# Reading a minibinder's interface with gamma-glutamylcyclotransferase

Our starting design was a three-helix minibinder of 66 residues, set against a bacterial gamma-glutamylcyclotransferase. Its first helix lay against the target's C-terminal segment, its second faced a charged helix, and its third helix and tail reached in among aromatic and polar side chains. Every structure and outcome here was predicted by computer, with nothing measured in a lab.

Target sequence: MPRYFAFGSNMNAERMHERLGWSAKRFAATLPDFRLLFNKQVPSGRWCVANIMPAPGQTVEGIAYTVKHRDLNVLDGYEGVAEGHYERLPVTVFTASGEAFAAIAYSALKTGPEFPPTREYLNHLLTGQPLLSTNYFQWLQQTQVYNETPAKEQHWLSE

Starting binder: MKYPKGTPEWRAWVREEKEKEKERKLREVLRLQKEQGFKTFNKKIFEKAFDRGYSVDTIFFDLFFQ

In silico complex, binder last:
């Protein structure tokens, strides 16, 4: 069964369950010689989501999921692979015990200048806490965020 | 002036306002979907994100992108 390495919002298990329709087994994994950044703009251009880029000496922490081949096709749809937004990136990642294995990550193709994510987006990454090192989690917590102001009163939410 | 909270009229008004806003956000999300070239649409994810009061951008992100 293939492995998918999540470093962004798909570290949120509930989000992955909603996208795949089932809860895949998962565990902590690390991707050496890459860095995490926020350079993939949302359509408005007002904030960014996560990406990875090569960076010798740096390490991305994330979550490896054991998935089915058809689940990668589902993820391709969400990542806009056919539309050129992200591409499948074969990577070698390591377990907490240091064992290497092959996985698929998604690397963004249509990127721009770095800009903060929203609190809501960052919170998806922070749900990875049980599987992230203390130092990496604390570093993520310090990410500057873009503050979206709620647009209008939504009566069904406030009462 | 609004109907007294909790009355049948107030509940009907709230339902109507919710549906109008859902239709507005759906229309905008579908416009962005077409603009960005995505073919998939998960109605369950849309409705859950809408029920949370999320902006159009945040709903679009919940539907698409990592």
């Amino acid at each position: 069964m293939p492995r998918y390495f999540a470093f962004g919002s798909n570290m949120n298990a509930e989000r992955m369950h909603e996208r795949l329709g089932w809860s895949a087994k998962r565990f902590a994994a690390t991707l050496p010689d890459f860095r995490l950044l926020f350079n993939k703009q949302v359509p408005s251009g007002r904030w960014c989501v996560a990406n990875i880029m090569p960076a010798p000496g740096q390490t991305v922490e994330g979550i490896a999921y054991t998935v089915k081949h058809r689940d990668l096709n589902v993820l391709d749809g969400y990542e806009g692979v056919a539309e050129g937004h992200y591409e499948r990136l074969p990577v070698t990642v390591f377990t907490a015990s240091g064992e290497a294995f092959a996985a698929i990550a998604y690397s963004a193709l249509k990127t721009g200048p770095e800009f903060p994510p929203t609190r809501e987006y960052l919170n998806h990454l922070l749900t990875g806490q049980p599987l992230l090192s203390t130092n990496y989690f604390q570093w993520l917590q310090q990410t500057q965020v873009y503050n979206e102001t709620p647009a209008k009163e939504q009566h069904w939410l406030s009462e | 002036m609004k109907y007294p909270k909790g009355t049948p009229e107030w509940r009907a008004w709230v339902r109507e306002e919710k549906e109008k806003e859902k239709e507005r956000k759906l229309r905008e999300v579908l416009r962005l979907q077409k603009e960005q070239g995505f073919k998939t649409f998960n109605k369950k994810i849309f409705e859950k994100a809408f029920d949370r009061g999320y902006s159009v951008d945040t709903i679009f992100f919940d539907l698409f992108f990592q």

Each candidate was compared with its parent, the best design up to that point. Replacements were carried forward only when a candidate became the new parent.

## F50Y

With F50Y, in the binder's second helix, predicted binding was unchanged. The phenylalanine had rested on target W156, whereas the tyrosine found no lasting partner. Binder W13 and E17 now met W156, which may have compensated.

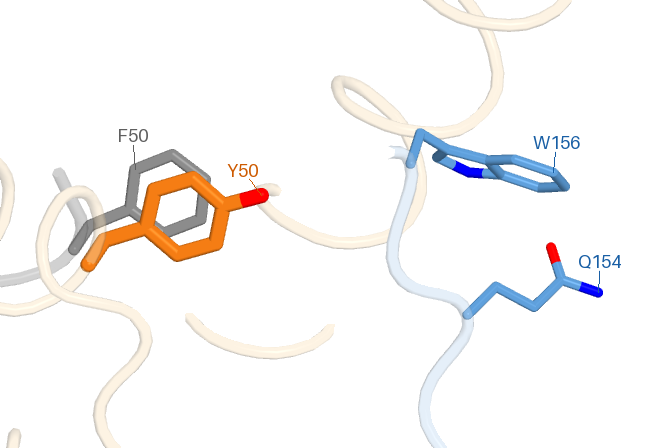
Binder F50Y is shown with the old side chain in gray, the new one in orange, and target Q154 and W156 in blue. These views use one predicted model apiece and draw its polar contacts as dashes; some don't hold up in repeat predictions, and the text doesn't count them.

## K5R and F61Q

The candidate with K5R and F61Q ranked far better and became the parent. Binder R5, in a loop, only grazed target S158. In the third helix, F61 had packed against target W47, V49 and Y121. Glutamine stayed against V49 and Y121 while hydrogen bonding to target W47 and E120. That suggests a partly polar site suited to an amide, although the replacements were not tested separately.

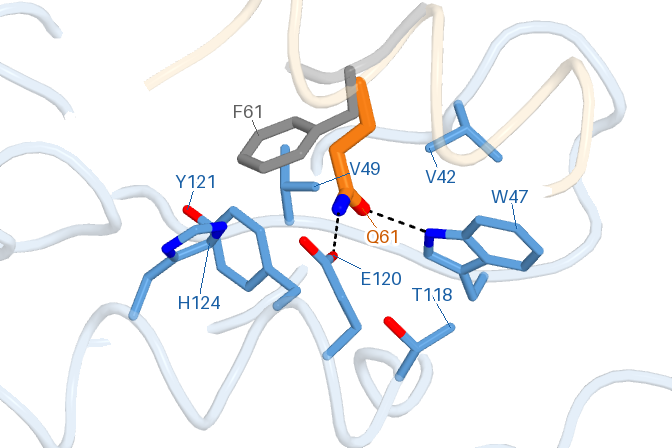
Binder F61Q is shown among target W47, V49, E120 and Y121.

## Q66Y

Q66Y, at the binder's last residue, was computed to be unfavorable. Glutamine had hydrogen bonded to target Y4 and the backbone of Y106. Tyrosine kept the Y4 bond, exchanged the other for bonds to the target backbone at F5 and F7, and packed more widely. Binder Q36, F38 and T40 lost packing, however, so accommodating the ring may have cost contact elsewhere.

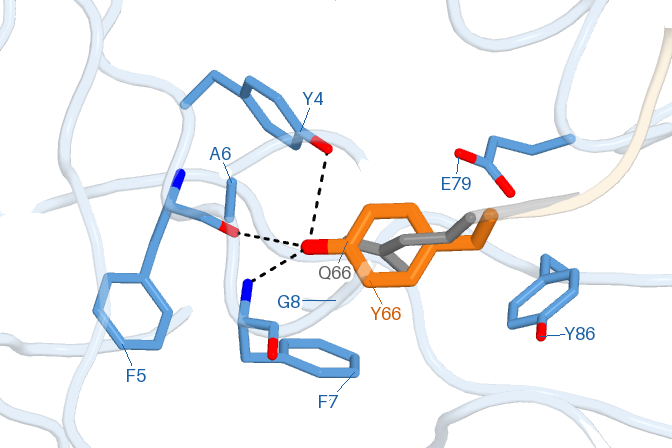
Binder Q66Y appears with target Y4, F5, F7, E79 and Y86.

## F38M and F64Y

Predicted affinity was higher with F38M and F64Y, and both were carried forward. Binder F38 had spread across target Y78, E79, G80 and H85, while methionine touched only G80. Binder position 64 kept its backbone hydrogen bond to target R19. These contacts do not explain the gain, and we cannot credit either replacement alone.

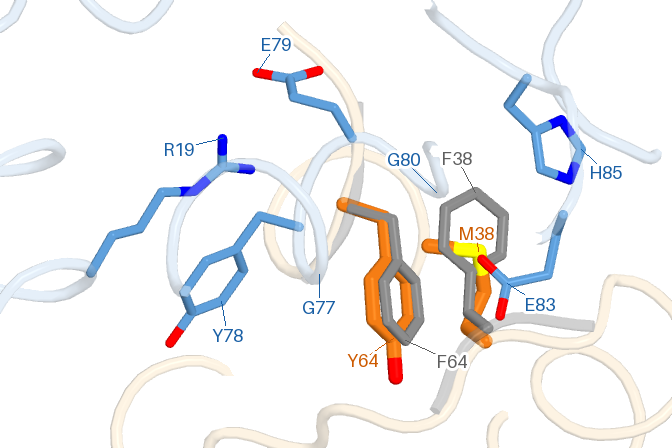
Binder F38M and F64Y are drawn with target R19, Y78, E79, G80 and H85.

## E21W and D62E

E21W with D62E ranked about level with the parent. Binder E21 had lain against target W156, but tryptophan merely brushed target E153. At binder position 62, the longer acid preserved the salt bridge to target R15 and the hydrogen bond to H124, so the chemistry there changed little.

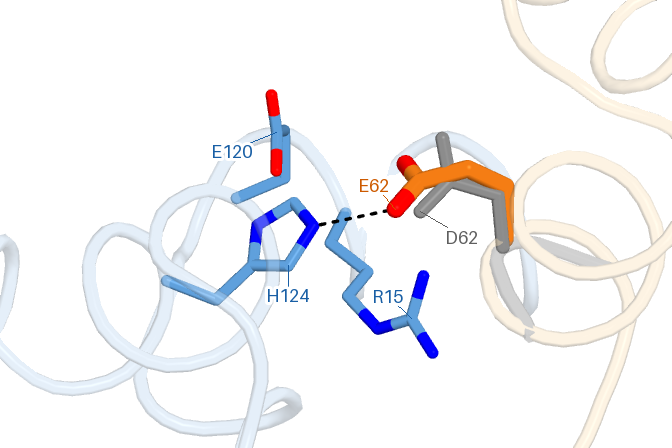
Binder D62E is shown beside target R15, E120 and H124.

## Q36G and T58I

Together, Q36G and T58I were predicted to impair binding severely. Glycine gave up the glutamine's packing on target P43 and H85, and it also tends to destabilize helices. Isoleucine added packing on target W47 and T118 but lacked the hydroxyl for threonine's bond to target E148. Nearby, binder Q61 lost its bond to target E120. Either replacement could have been responsible.

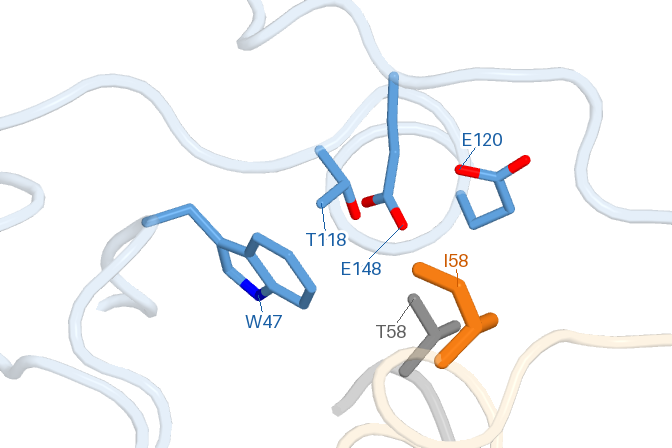
Binder T58I appears with target W47, T118, E120 and E148.

## Q66S

Q66S left predicted affinity about the same. Serine lost the glutamine's bonds to target Y4 and Y106, but its hydroxyl bonded to target E79, and its backbone engaged S9, E79, Y86 and Y121. We can infer that much of this residue's grip came from its main chain.

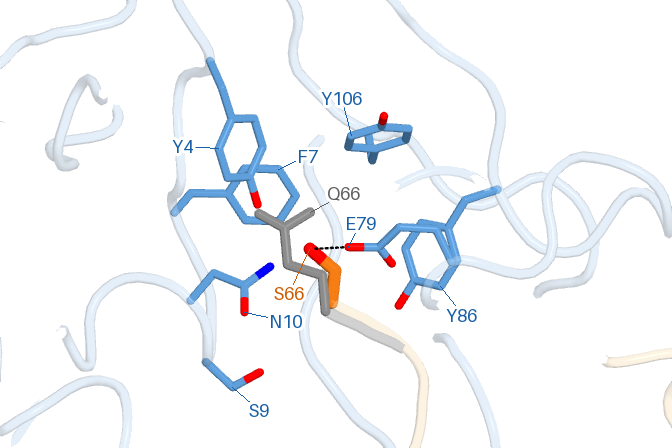
Binder Q66S is shown with target Y4, S9, E79, Y86 and Y106.

## T40S and Q61F

The pair T40S and Q61F ranked far worse. Serine lost the threonine's contact with target Y78. The restored phenylalanine packed on target V42, P43, W47 and V49, but could not reproduce glutamine's hydrogen bonds to W47 and E120. This fits a preference for the amide, though T40S may have contributed.

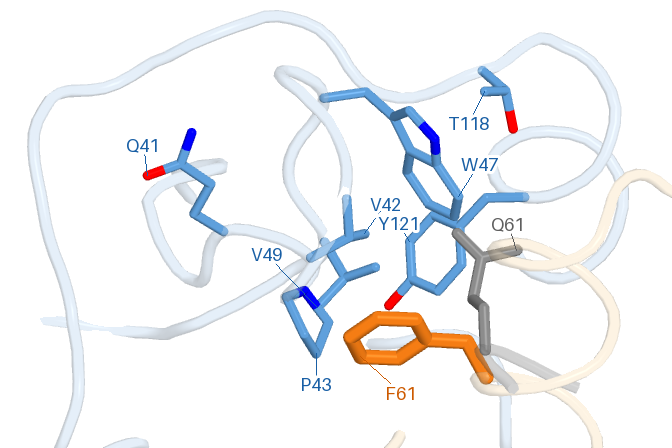
Binder Q61F is drawn among target V42, P43, W47 and V49.

## D57N and Q61S

Predicted binding was reduced by D57N with Q61S. Asparagine remained against target S44 and W47 but, being neutral, lost the salt bridge to target R46. Serine seemed too short to reach glutamine's partners, leaving just a backbone bond to target R15. Both losses are plausible causes.

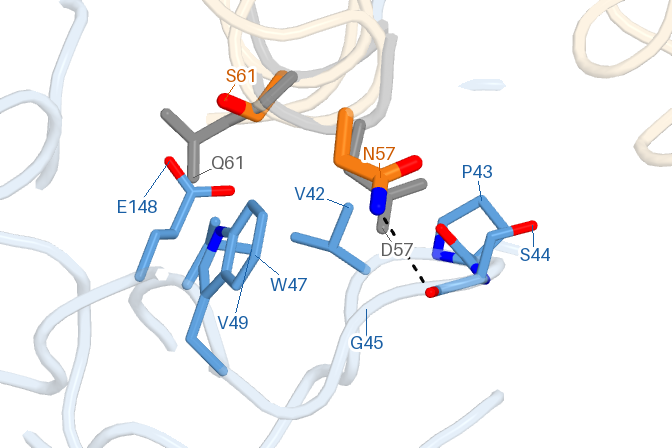
Binder Q61S and D57N appear with target S44, W47 and V49.

## E21V

E21V, in the first helix, was computed to be neutral. Valine leaned on target W156 as glutamate had, which suggests that this contact did not need a charge.

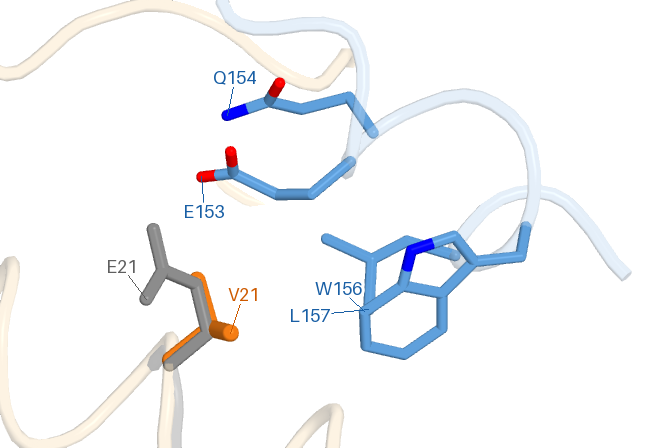
Binder E21V is shown with target E153, Q154, W156 and L157.

## D62S

D62S was predicted to improve binding, and this candidate became the parent. Aspartate had formed a salt bridge with target R15, but it also sat near the negative charge of target E120. Serine held R15 through a hydrogen bond instead. Relief of that repulsion probably outweighed losing the bridge and a bond to target H124. This would also fit the lack of gain when glutamate kept the charge.

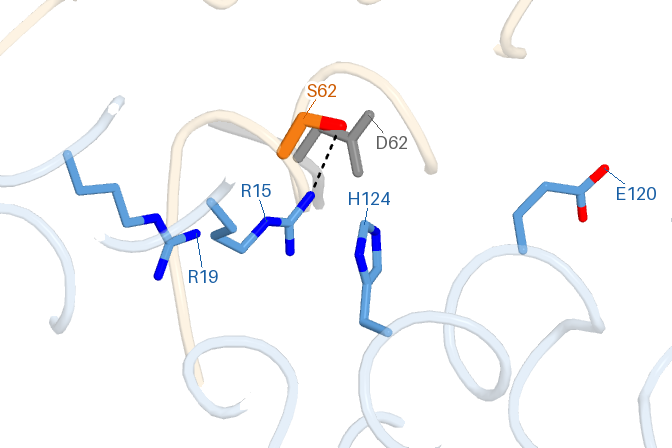
Binder D62S is drawn with target R15, R19, E120 and H124.

## K48N and R52L

With K48N and R52L, predicted binding was essentially unchanged. Binder K48's salt bridges to target E14 and E18 gave way to a hydrogen bond with E18. Binder R52 had only skimmed the target, and leucine made no persistent contact. Those salt bridges appeared dispensable.

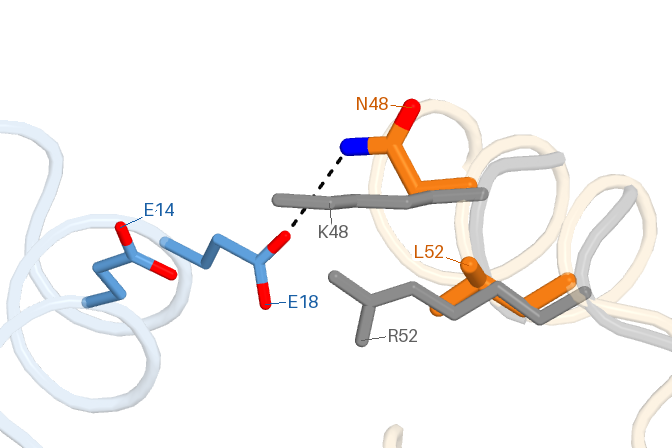
Binder K48N and R52L are shown with target E14 and E18.

## M38E and R52E

M38E with R52E was computed to be strongly unfavorable. Methionine's packing on target G80 disappeared, and the new glutamate sat close to target E83. Binder E52 scarcely reached target K152, while binder E21 now lay near target E153. Repulsion between acids is a reasonable explanation, although each replacement's share is unknown.

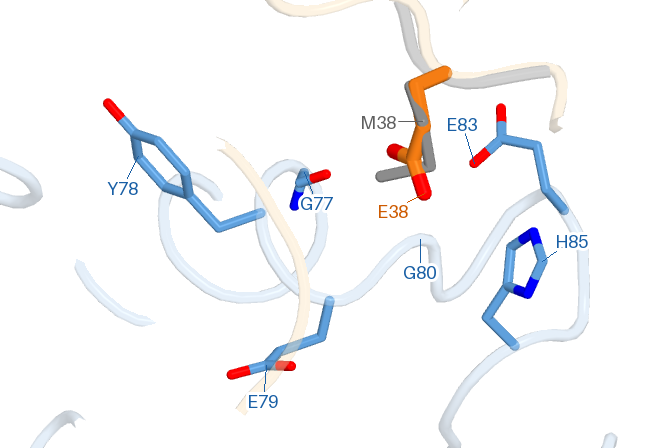
Binder M38E appears beside target E79, G80, E83 and H85.

## F50K and D57G

Predicted affinity was lower with F50K and D57G. Lysine lost the ring's contact with target W156. Glycine removed the aspartate's bond to target S44, its salt bridge to R46 and most of its packing. Since F50Y had shed the W156 contact without penalty, suspicion falls more on D57G, though lysine could have carried its own cost.

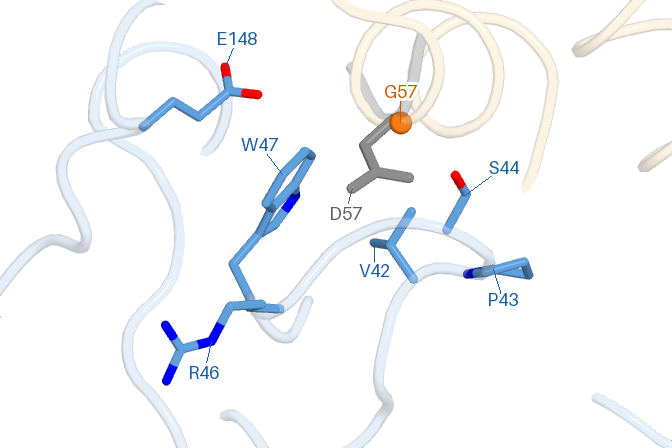
Binder D57G is shown with target V42, S44, R46 and W47.

## R5K and Q61E

The candidate carrying R5K and Q61E ranked worse. Binder position 5 lost only glancing contacts with the target's tail. Glutamate gained a salt bridge to target R15, but lost glutamine's bond to S9 and its packing on W47 and V49. A charge may suit this site less well than a similarly shaped amide, although Q61E was not isolated.

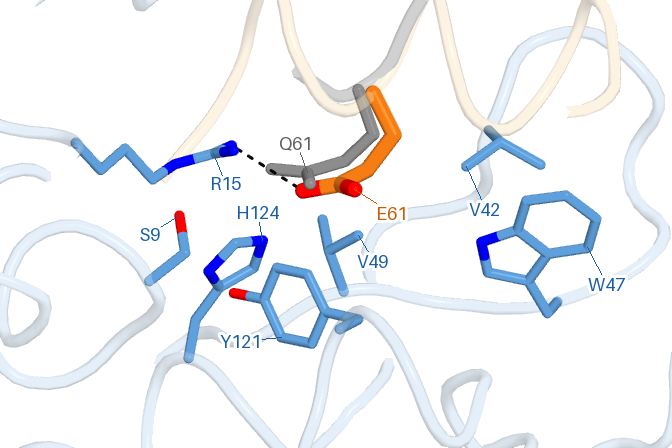
Binder Q61E is drawn with target S9, R15, W47, V49 and Y121.

## F60M and Q61Y

Predicted binding was greatly reduced with F60M and Q61Y. Methionine kept the phenylalanine's contact with target P43. Tyrosine hydrogen bonded to target E120 and H124, but gave up glutamine's side-chain bonds to S9 and R15, and binder S62 also lost its bond to R15. Perhaps the bulky ring disturbed this polar network, though we cannot exclude an effect of F60M.

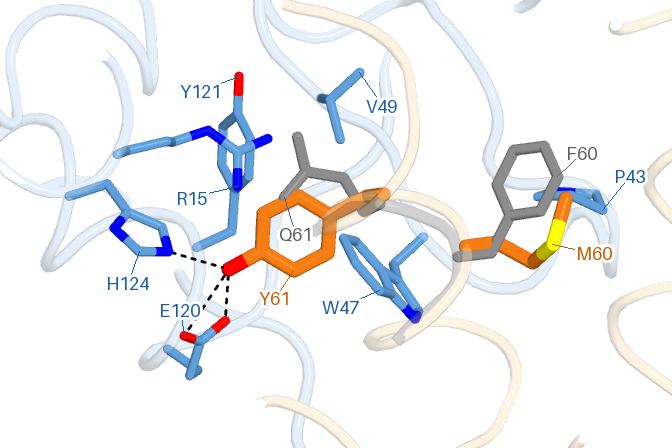
Binder Q61Y and F60M appear with target R15, P43, W47, E120 and H124.

## Y54F and D57N

Y54F combined with D57N was computed to be unfavorable. Phenylalanine settled against target E120, which tyrosine had hardly reached. Asparagine again lost the salt bridge to target R46, and binder Q61 lost its bonds to target S9, R15 and R19. The aspartate may have helped position the third helix, although it was never replaced alone.

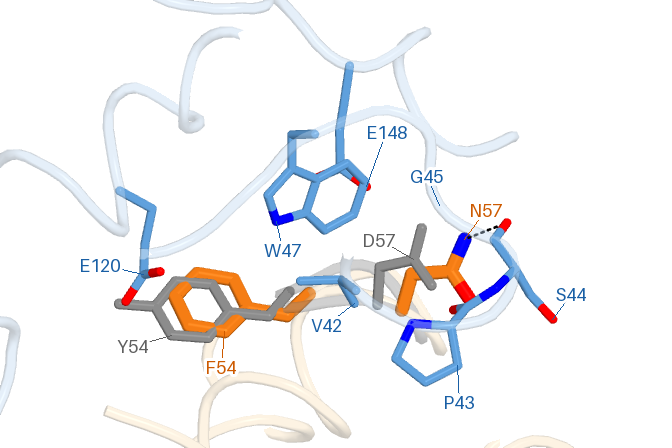
Binder D57N and Y54F are shown with target S44, W47, E120 and E148.

## K44E and Q66S

K44E with Q66S ranked alongside the parent. Neither side chain at binder position 44 held a contact with the target. Serine 66 again lost glutamine's bonds to target Y4 and Y106 while keeping the backbone bonds, consistent with a main-chain anchor.

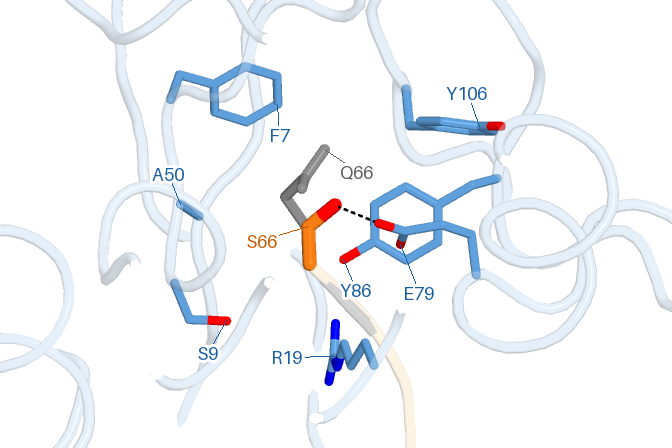
Binder Q66S is drawn with target F7, S9, E79, Y86 and Y106.

## K5R, F38M, F61Q, D62S and F64Y together

The best design overall carried K5R, F38M, F61Q, D62S and F64Y. It ranked far better than the start, and its interface was predicted with confidence.

Final binder: MKYPRGTPEWRAWVREEKEKEKERKLREVLRLQKEQGMKTFNKKIFEKAFDRGYSVDTIFQSLYFQ

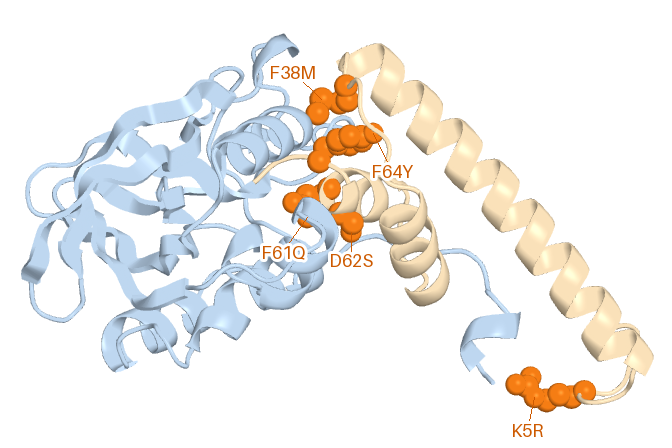
The whole final complex shows the target in pale blue and the binder in pale orange, with side chains that differ from the start as orange spheres.

## What this target wants from a binder

The predictions favored a third helix with well-placed polar groups. At binder position 61 they favored glutamine, which could pack against target W47, V49 and Y121 while making hydrogen bonds. Candidates with a ring, serine or glutamate there all ranked lower, though each carried a second change. With the same caution, they favored aspartate at binder position 57, facing target R46. The cleanest evidence was at position 62, where a small, neutral serine outranked aspartate near target E120.

In the binder's tail, F65 and residue 66 supplied backbone hydrogen bonds, and position 66 accepted glutamine or serine but disfavored tyrosine. The predictions also supported keeping binder Q36 with T58, and M38 with Y64, each judged only as a pair. Binder positions 21, 44 and 48 appeared tolerant.

For higher predicted affinity, then, the results suggest avoiding acids beside target E83 or E120, aromatic rings at binder positions 61 and 66, and replacements that strip away the side-chain contacts of binder positions 36, 57 and 58.